Mutations in a minibinder against a Thioalkalivibrio ATP-dependent zinc protease

The binder covered a surface of the ATP-dependent zinc protease from Thioalkalivibrio sp. formed by the C-terminal stretch of the target sequence, rich in glycine, proline and arginine, and by a neighbouring hydrophobic patch bordered by charged loops. All complex structures were predicted, and the effects on binding were computed from them rather than measured.

Target sequence: MQATHSQGGQRIVGWREWLALPELGIRRLQCKIDTGARTSALHALDLETFTQAGRPHVRFRLYPLHGDVRTSIACSAAVSDQRQIRSSNGQLERRYVILTPMILGQVRQEIEITLADRGPMRFGMLLGRQSLIDGNWLVDPARAFVNDRPAVARSPGAGPRVRTVGQG

Starting minibinder, 86 residues: EIAGSPKSERNLRRAIKWLLDQYFDDDELEDILYKEKEYSIDDDTIKRIFIFTTKDGKELLIISVTTNKKTGPQLLIPEIYDYENQ

Structure prediction before any mutation:
């Protein structure tokens, strides 16, 4: 008997889950559920802005493997917002925000994600409080991976480019 | 620190496994067919081709890896083919 804790329309997450970011080319990414953060965050490096169709975009590198900084993928997205964030050392940093679909369990929803070079190395993505509210998710902090991995259709063609390093 | 080292190969295997997990479900992976080819591009550069095919032959993932012999695997370029939907 598989234990599922979804109760008709009731949406439950544990303290960590698998999710998909299909427009970034990620079918499965482990995230930590972080009610202490309003906005979701994605650890991203090598941010470079560019203009496409008259609108600002950002290129960046993601680290899709849990706890691994040696494998990265190249992504791009339209910039939804820019926010000034005060870091823990008191310095102001400009951070780009993207708006992108997320799939968690059987639920697809648009979420805002702040791109930052300061995410926890164990978790490349934090799912923040606003996304939980918008999707009517309840958090069970005693559990992990309550939802099955997302169902994302495969599209033929080129996938995201992946880099590894042979040494540091 | 060099191409082909145990650490370099572990990093490559992790990346390939992640790509397989992005394109195939667990049932498909259980019976996945696998081939590998390698070519020298120049004195410092080799190209490795990893070919994964579902048992029914309908889906194919090709991962092209360009490796600098001094630094190890650097770039993986995946491409998926679905012959049922061509």
């Amino acid at each position: 008997m598989q234990a599922t804790h979804s109760q008709g329309g009731q949406r439950i997450v544990g303290w960590r889950e698998w999710l998909a970011l299909p427009e970034l080319g990620i079918r499965r990414l482990q995230c930590k559920i972080d009610t202490g953060a309003r906005t979701s965050a994605l650890h991203a490096l090598d941010l470079e802005t560019f203009t496409q169709a008259g609108r600002p975009h950002v290129r960046f590198r993601l680290y899709p493997l849990h706890g691994d900084v040696r494998t990265s993928i190249a992504c791009s997205a339209a910039v939804s917002d820019q926010r000034q964030i005060r870091s823990s050392n008191g310095q102001l940093e400009r951070r780009y925000v993207i708006l992108t679909p997320m799939i968690l369990g059987q639920v697809r929803q648009e979420i805002e994600i702040t791109l930052a070079d300061r995410g926890p190395m164990r978790f490349g993505m934090l799912l923040g409080r606003q996304s939980l509210i918008d999707g009517n998710w309840l958090v069970d902090p005693a559990r992990a991976f309550v939802n099955d991995r997302p169902a994302v259709a495969r599209s033929p063609g080129a996938g995201p480019r992946v880099r590894t390093v042979g040494q540091g | 620190e060099i191409a082909g080292s145990p650490k370099s190969e572990r990093n490559l295997r992790r990346a390939i496994k992640w790509l397989l997990d992005q394109y195939f479900d667990d049932d498909e992976l259980e019976d996945i067919l696998y081939k590998e080819k390698e070519y020298s591009i120049d004195d410092d550069t080799i190209k490795r081709i990893f070919i994964f095919t579902t048992k029914d032959g309908k889906e194919l993932l090709i991962i092209s890896v360009t490796t600098n012999k001094k630094t190890g695997p650097q770039l993986l370029i995946p491409e998926i083919y679905d012959y049922e939907n061509q």

In the starting model, helix 1 of the binder lay against the patch, and strand 4 paired with the target's C-terminal stretch through backbone hydrogen bonds. Each candidate was made from the best design so far and compared with it, and its mutations were carried forward only where stated.

1. L76V shortened a strand 4 leucine that rested against target V162 and paired with its backbone. The predicted outcome was a loss of affinity. The candidate could not be placed reliably on the target. Valine generally suits a strand, so the loss may have reflected its shorter reach toward target V162.

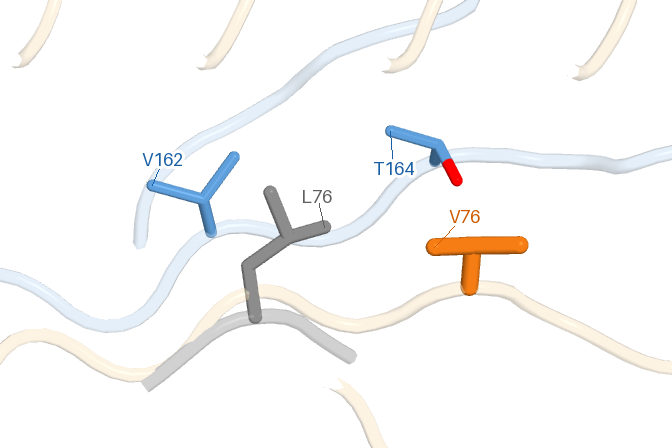
L76V overlaid on the earlier design's pose, with the old side chain in gray, the new one in orange and target V162 and T164 in blue. Each close-up shows one of several predicted models, with close polar atoms joined by dashes; the text follows the consensus of the predictions, so the two can differ.

2. Q74V put a branched, nonpolar side chain on strand 4, where the glutamine's backbone had paired with that of target T164. Predicted affinity after this mutation was greatly reduced. No dependable binding mode emerged. Valine could in principle make the same backbone bond, which suggested that the side chain also mattered here.

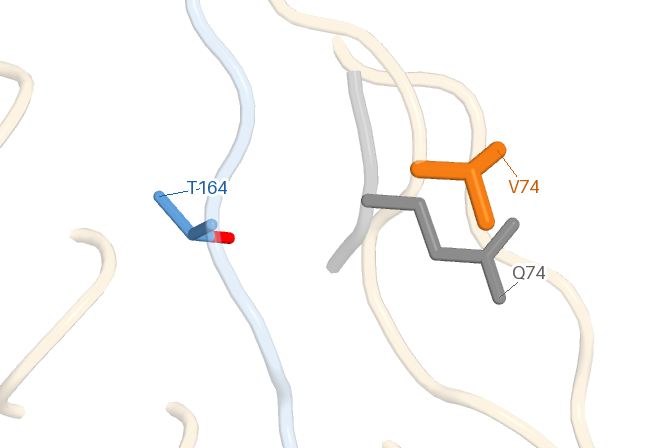
Q74V overlaid on the earlier design's pose, beside target T164.

3. K7H/R14K changed two basic residues of helix 1. Binder K7 had sat near the like charge of target R70, while binder R14 had leaned on target L65 and formed a salt bridge with target D68. This candidate was predicted to bind far more loosely, and its position on the target was uncertain. Lysine kept the charge but lacked arginine's flat guanidinium group, a possible cost that could not be separated from the effect of K7H.

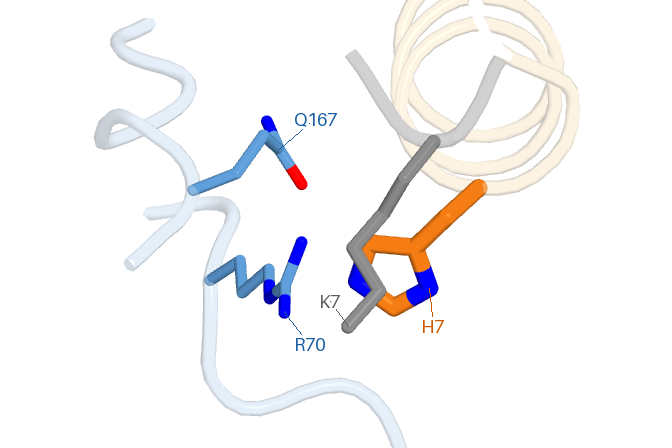
K7H with target R70 and Q167.

4. Q74N kept the amide but removed one methylene from the strand 4 residue that paired with the backbone of target T164. With this mutation, predicted binding weakened. The model gave no trustworthy arrangement of the complex, so contacts could not explain why the shorter amide fared worse in this sequence.

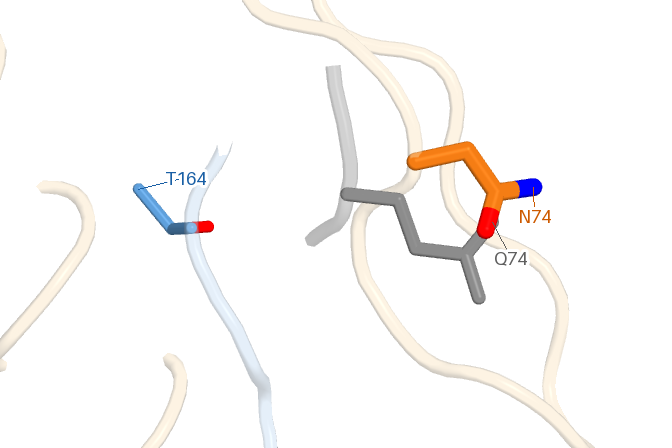
Q74N overlaid on the earlier design's pose, beside target T164.

5. Y23F/E28L/P78S altered three parts of the binder. Y23 in helix 1 had touched target R154 and hydrogen-bonded to it through the backbone, and E28 in helix 2 had formed a salt bridge with the same arginine. P78 in strand 4 had lain against target G159 and P160, pairing with the glycine's backbone. The computed outcome for engagement of the target was a large loss. No reliable complex was obtained. Losing the salt bridge or the proline's fit may have contributed, but no mutation was tested alone.

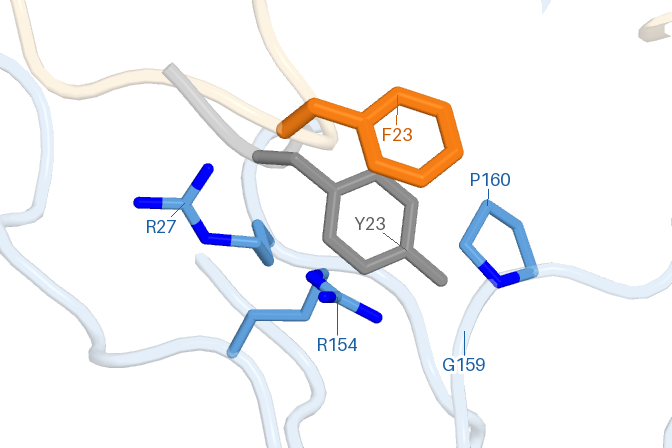
Y23F with target R27, R154, G159 and P160.

6. D82W placed a bulky indole on strand 4, where the aspartate had only grazed target P156. The prediction was a loss of affinity. The candidate found no well-defined position on the target, and the faint original contact did not explain why.

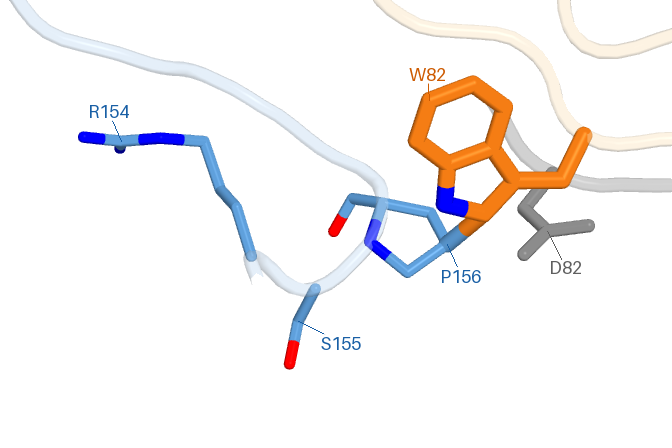
D82W with target R154, S155 and P156.

7. E59K/L75I/I80M reversed a charge in strand 3 and reshaped two hydrophobic residues in strand 4. Binder E59 had formed a salt bridge with target R154, binder L75 had brushed target R161 and V162, and binder I80 had touched target P156 and paired with the backbone of target G157. Predicted affinity after these mutations improved, and all three were carried forward. Binder I75 now lay against target R161 and R163, and binder M80 added target S155 to the isoleucine's contacts, while binder K59 made no lasting contact. Elsewhere, binder A15 reached target T164 and the backbone of binder D21 bonded to target R27, although further polar links to target R154 and R28 were lost. Better packing along strand 4 may have outweighed those losses, but the credit could not be divided.

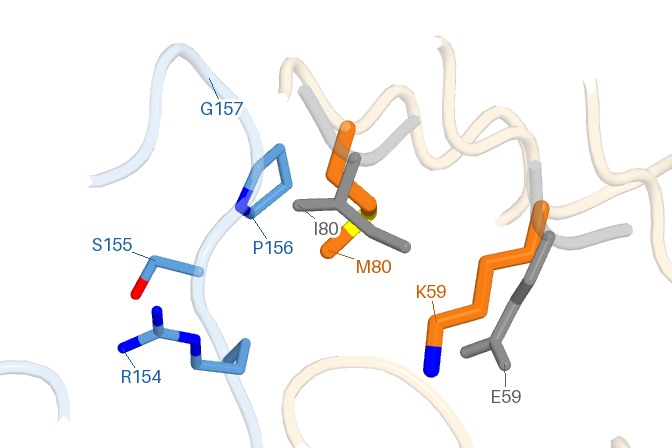
I80M and E59K with target R154, S155, P156 and G157.

8. S8D/L19K introduced two charges into helix 1, where the serine had touched target G166 and the leucine had rested on target V162. This candidate was expected to bind much more loosely than the best design so far. It could not be positioned with confidence. Burying a lysine against a valine would be costly, although the aspartate may also have contributed.

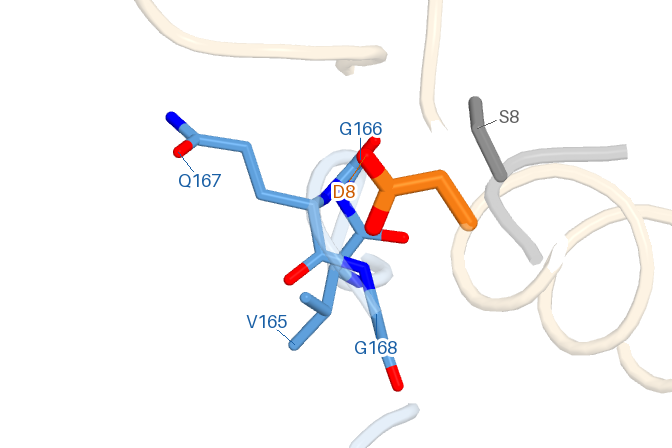
S8D overlaid on the earlier design's pose, with target V165, G166, Q167 and G168.

9. I75Q/P78I replaced two strand 4 residues, the isoleucine lying against target R161 and R163 and the proline fitted to target G159 and P160. With these mutations, modelled binding weakened sharply, and no convincing complex formed. Both candidates lacking binder P78 had thus fared badly, consistent with a role for its rigid ring, though both carried other mutations.

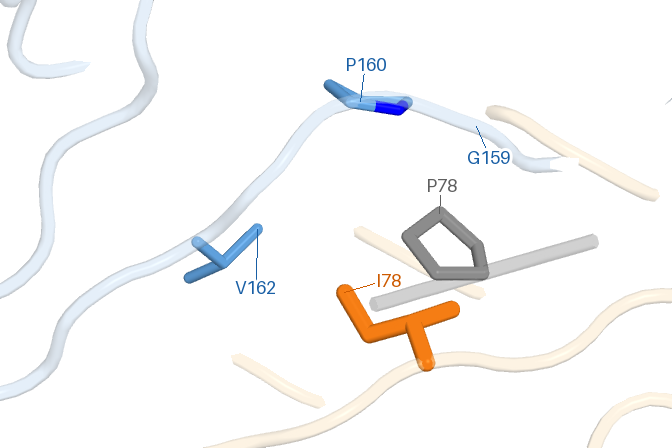
P78I with target G159, P160 and V162.

10. Q74N was tried again, now alongside E59K/L75I/I80M. Here the glutamine had paired with the backbone of target T164, touched target T164 and G166, and hydrogen-bonded to the backbone of target V165. The predicted outcome for engagement of the target was an improvement, and the mutation was kept. The asparagine retained the backbone pairing and made further hydrogen bonds to target T164, including one from its side chain. Binder N11 gained contact with target R70 and T164, while binder E1, S8 and A15 lost packing contacts. The shorter amide appeared to suit the threonine in this setting. Since the same mutation had been unfavorable in candidate 4, its benefit evidently depended on the mutations adopted in between.

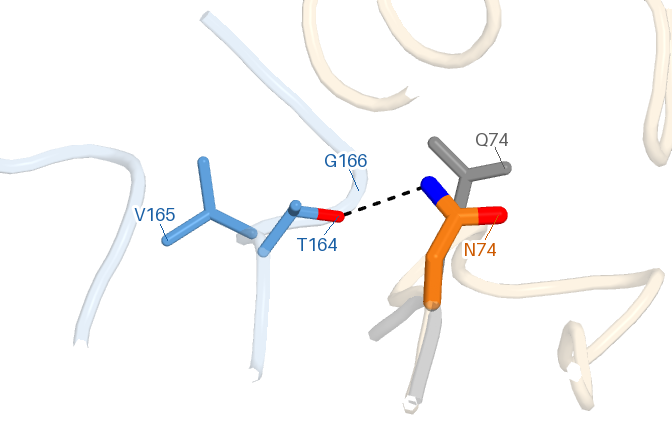
Q74N with target T164, V165 and G166.

11. S64A/P73G changed a strand 3 serine with no persistent target contact and a strand 4 proline that only skimmed target T164, V165 and G166. The predicted outcome was a gain of affinity, and both mutations were carried forward. Neither new residue added a contact, and binder I75 lost its packing against target R163, so the contacts did not explain the gain. Glycine may have let the strand settle more freely, or alanine may have helped the binder's own fold.

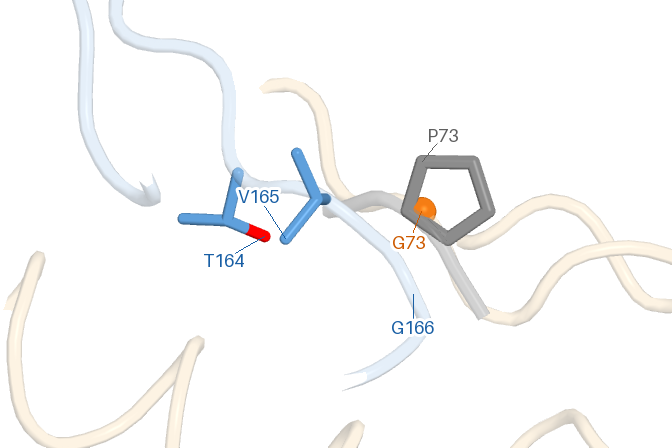
P73G with target T164, V165 and G166.

12. K7E/N74V reversed the charge of a helix 1 lysine that lightly touched target G166, Q167 and G168, and removed the strand 4 amide bonded to target T164. Computed affinity after these mutations was much reduced. Binder E7 formed a salt bridge with target R70. Binder V74 kept the backbone pairing and touched target T164 but lost the other hydrogen bonds to it, and binder W18 lost contact with target V162. The new salt bridge apparently did not compensate, in keeping with the poor result for valine alone in candidate 2.

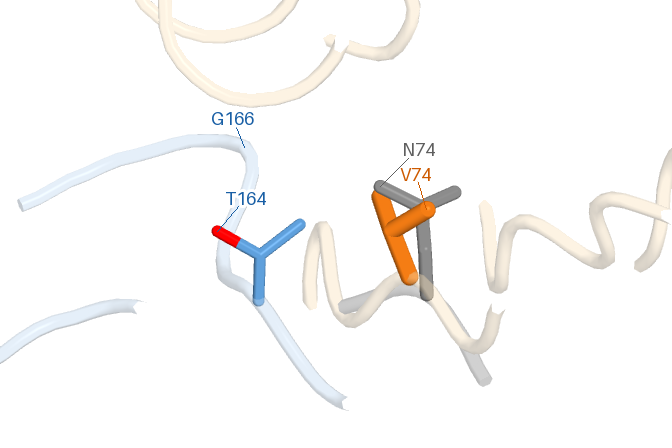
N74V with target T164 and G166.

13. N11G/N74M/M80Y replaced the helix 1 asparagine bonded to the backbone of target V165, the strand 4 asparagine bonded to target T164, and the strand 4 methionine resting on target P156. This candidate was predicted to hold the target far more loosely. The glycine made only faint contact, and binder M74 lay against target T164 and V165 with the backbone pairing as its only hydrogen bonding. Binder Y80 stayed paired with target G157 but leaned on target R154 in place of P156, and binder E79 and D82 lost contacts nearby. Both the missing amides and the altered packing were plausible causes.

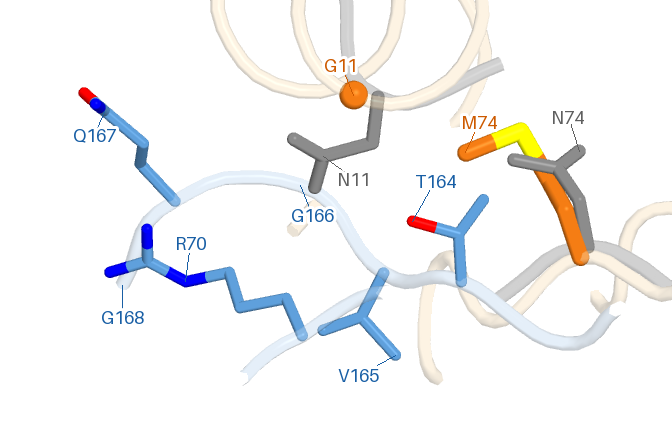
N74M and N11G with target R70, T164, V165, G166, Q167 and G168.

14. W18F/N74Q/I75F shrank the helix 1 tryptophan seated on target P64, L65, I73 and V162. In strand 4, it lengthened the amide bonded to target T164 and enlarged the residue touching target R161. With these mutations, predicted binding weakened greatly. Binder F18 reached the same residues as the tryptophan, binder Q74 kept only its backbone bonds, and binder F75 shifted to target R163. Binder Y23 gained a hydrogen bond to the backbone of target G159. The lost side-chain bond or thinner coverage of the hydrophobic patch could have been responsible, but neither was isolated.

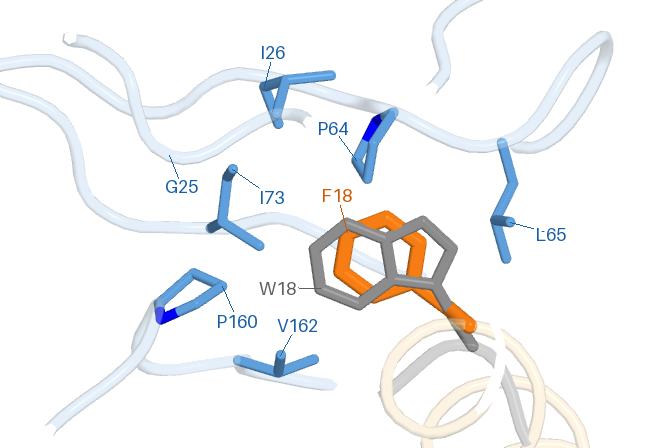
W18F with target residues including P64, L65, I73 and V162.

15. N74L/E79L put leucines at two strand 4 positions, where the asparagine had bonded to target T164 and the glutamate had lain along target G157 and A158. The modelled outcome for engagement of the target was a large loss. Binder L79 kept the glutamate's contacts, and binder L74 kept the backbone bonds but could form none through its side chain. In helix 1, N11 lost its bond to target V165 and R14 its packing against target L65. Removing the amide may have unsettled the helix as well, though a cost from E79L could not be excluded.

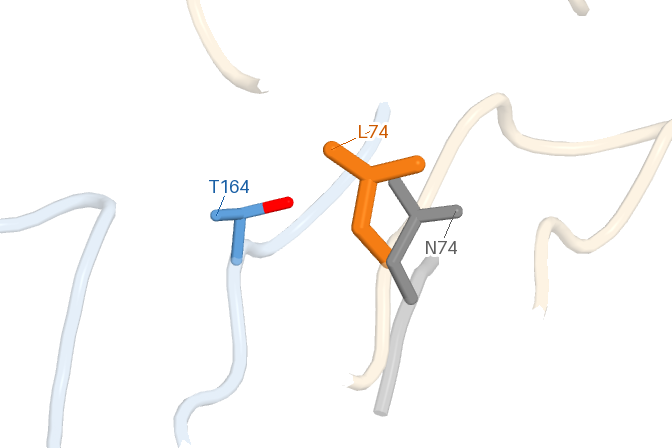
N74L with target T164.

16. A15Q/D25Q/N85Y enlarged a helix 1 alanine in slight contact with target T71, V162 and T164, neutralized a loop aspartate salt-bridged to target R27, and replaced a loop asparagine with no consistent target contact. The predicted outcome was a large loss of affinity. No reliable placement was found. Crowding beneath the helix and removal of the salt bridge were both possible reasons.

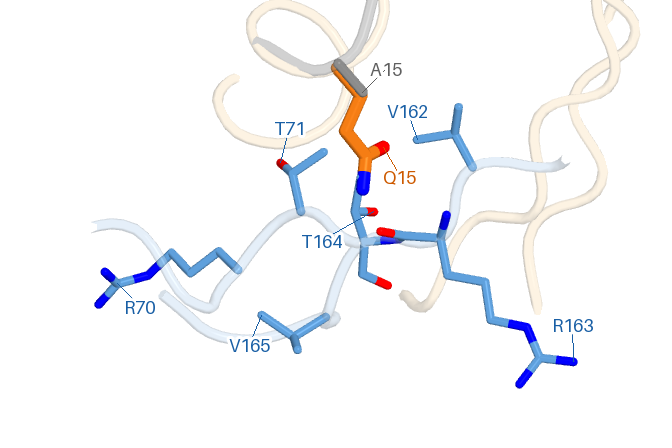
A15Q overlaid on the earlier design's pose, with target residues including T71, V162 and T164.

The best design overall was candidate 11, which carried E59K/S64A/P73G/Q74N/L75I/I80M. It was predicted to bind far better than the starting design, and its interface was modelled with confidence.

Final sequence: EIAGSPKSERNLRRAIKWLLDQYFDDDELEDILYKEKEYSIDDDTIKRIFIFTTKDGKKLLIIAVTTNKKTGGNILIPEMYDYENQ

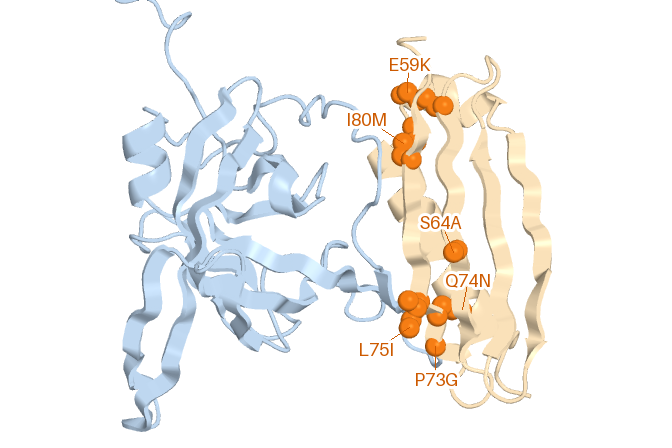
The whole final complex, with the target in pale blue, the binder in pale orange and the side chains that differ from the start as orange spheres.

Taken together, the predictions favored a binder strand whose positions 74, 76, 78 and 80 paired with the backbones of target T164, V162, G159 and G157. Binder position 74 did best with asparagine bonded to the threonine, although only once E59K/L75I/I80M was present, and position 76 preferred leucine to valine. Isoleucine at 75, proline at 78 and methionine at 80 supplied further packing. The evidence for these three, as for alanine at 64 and glycine at 73, came only from combined mutations.

On helix 1, the favored design placed large hydrophobic residues against the target, with binder W18 on target P64, L65, I73 and V162 and binder L19 on the same valine. Polar groups surrounded them: binder N11 bonded to the backbone of target V165, binder R14 paired with target D68, and binder D21 and the nearby loop residue D25 met target R28 and R27. Salt bridges to target R154 appeared dispensable. The predictions disfavored valine at binder positions 74 and 76 and tryptophan at 82, along with combinations that made 74 nonpolar, removed the proline at 78, shrank the ring at 18, enlarged 15 or put a charge at 19.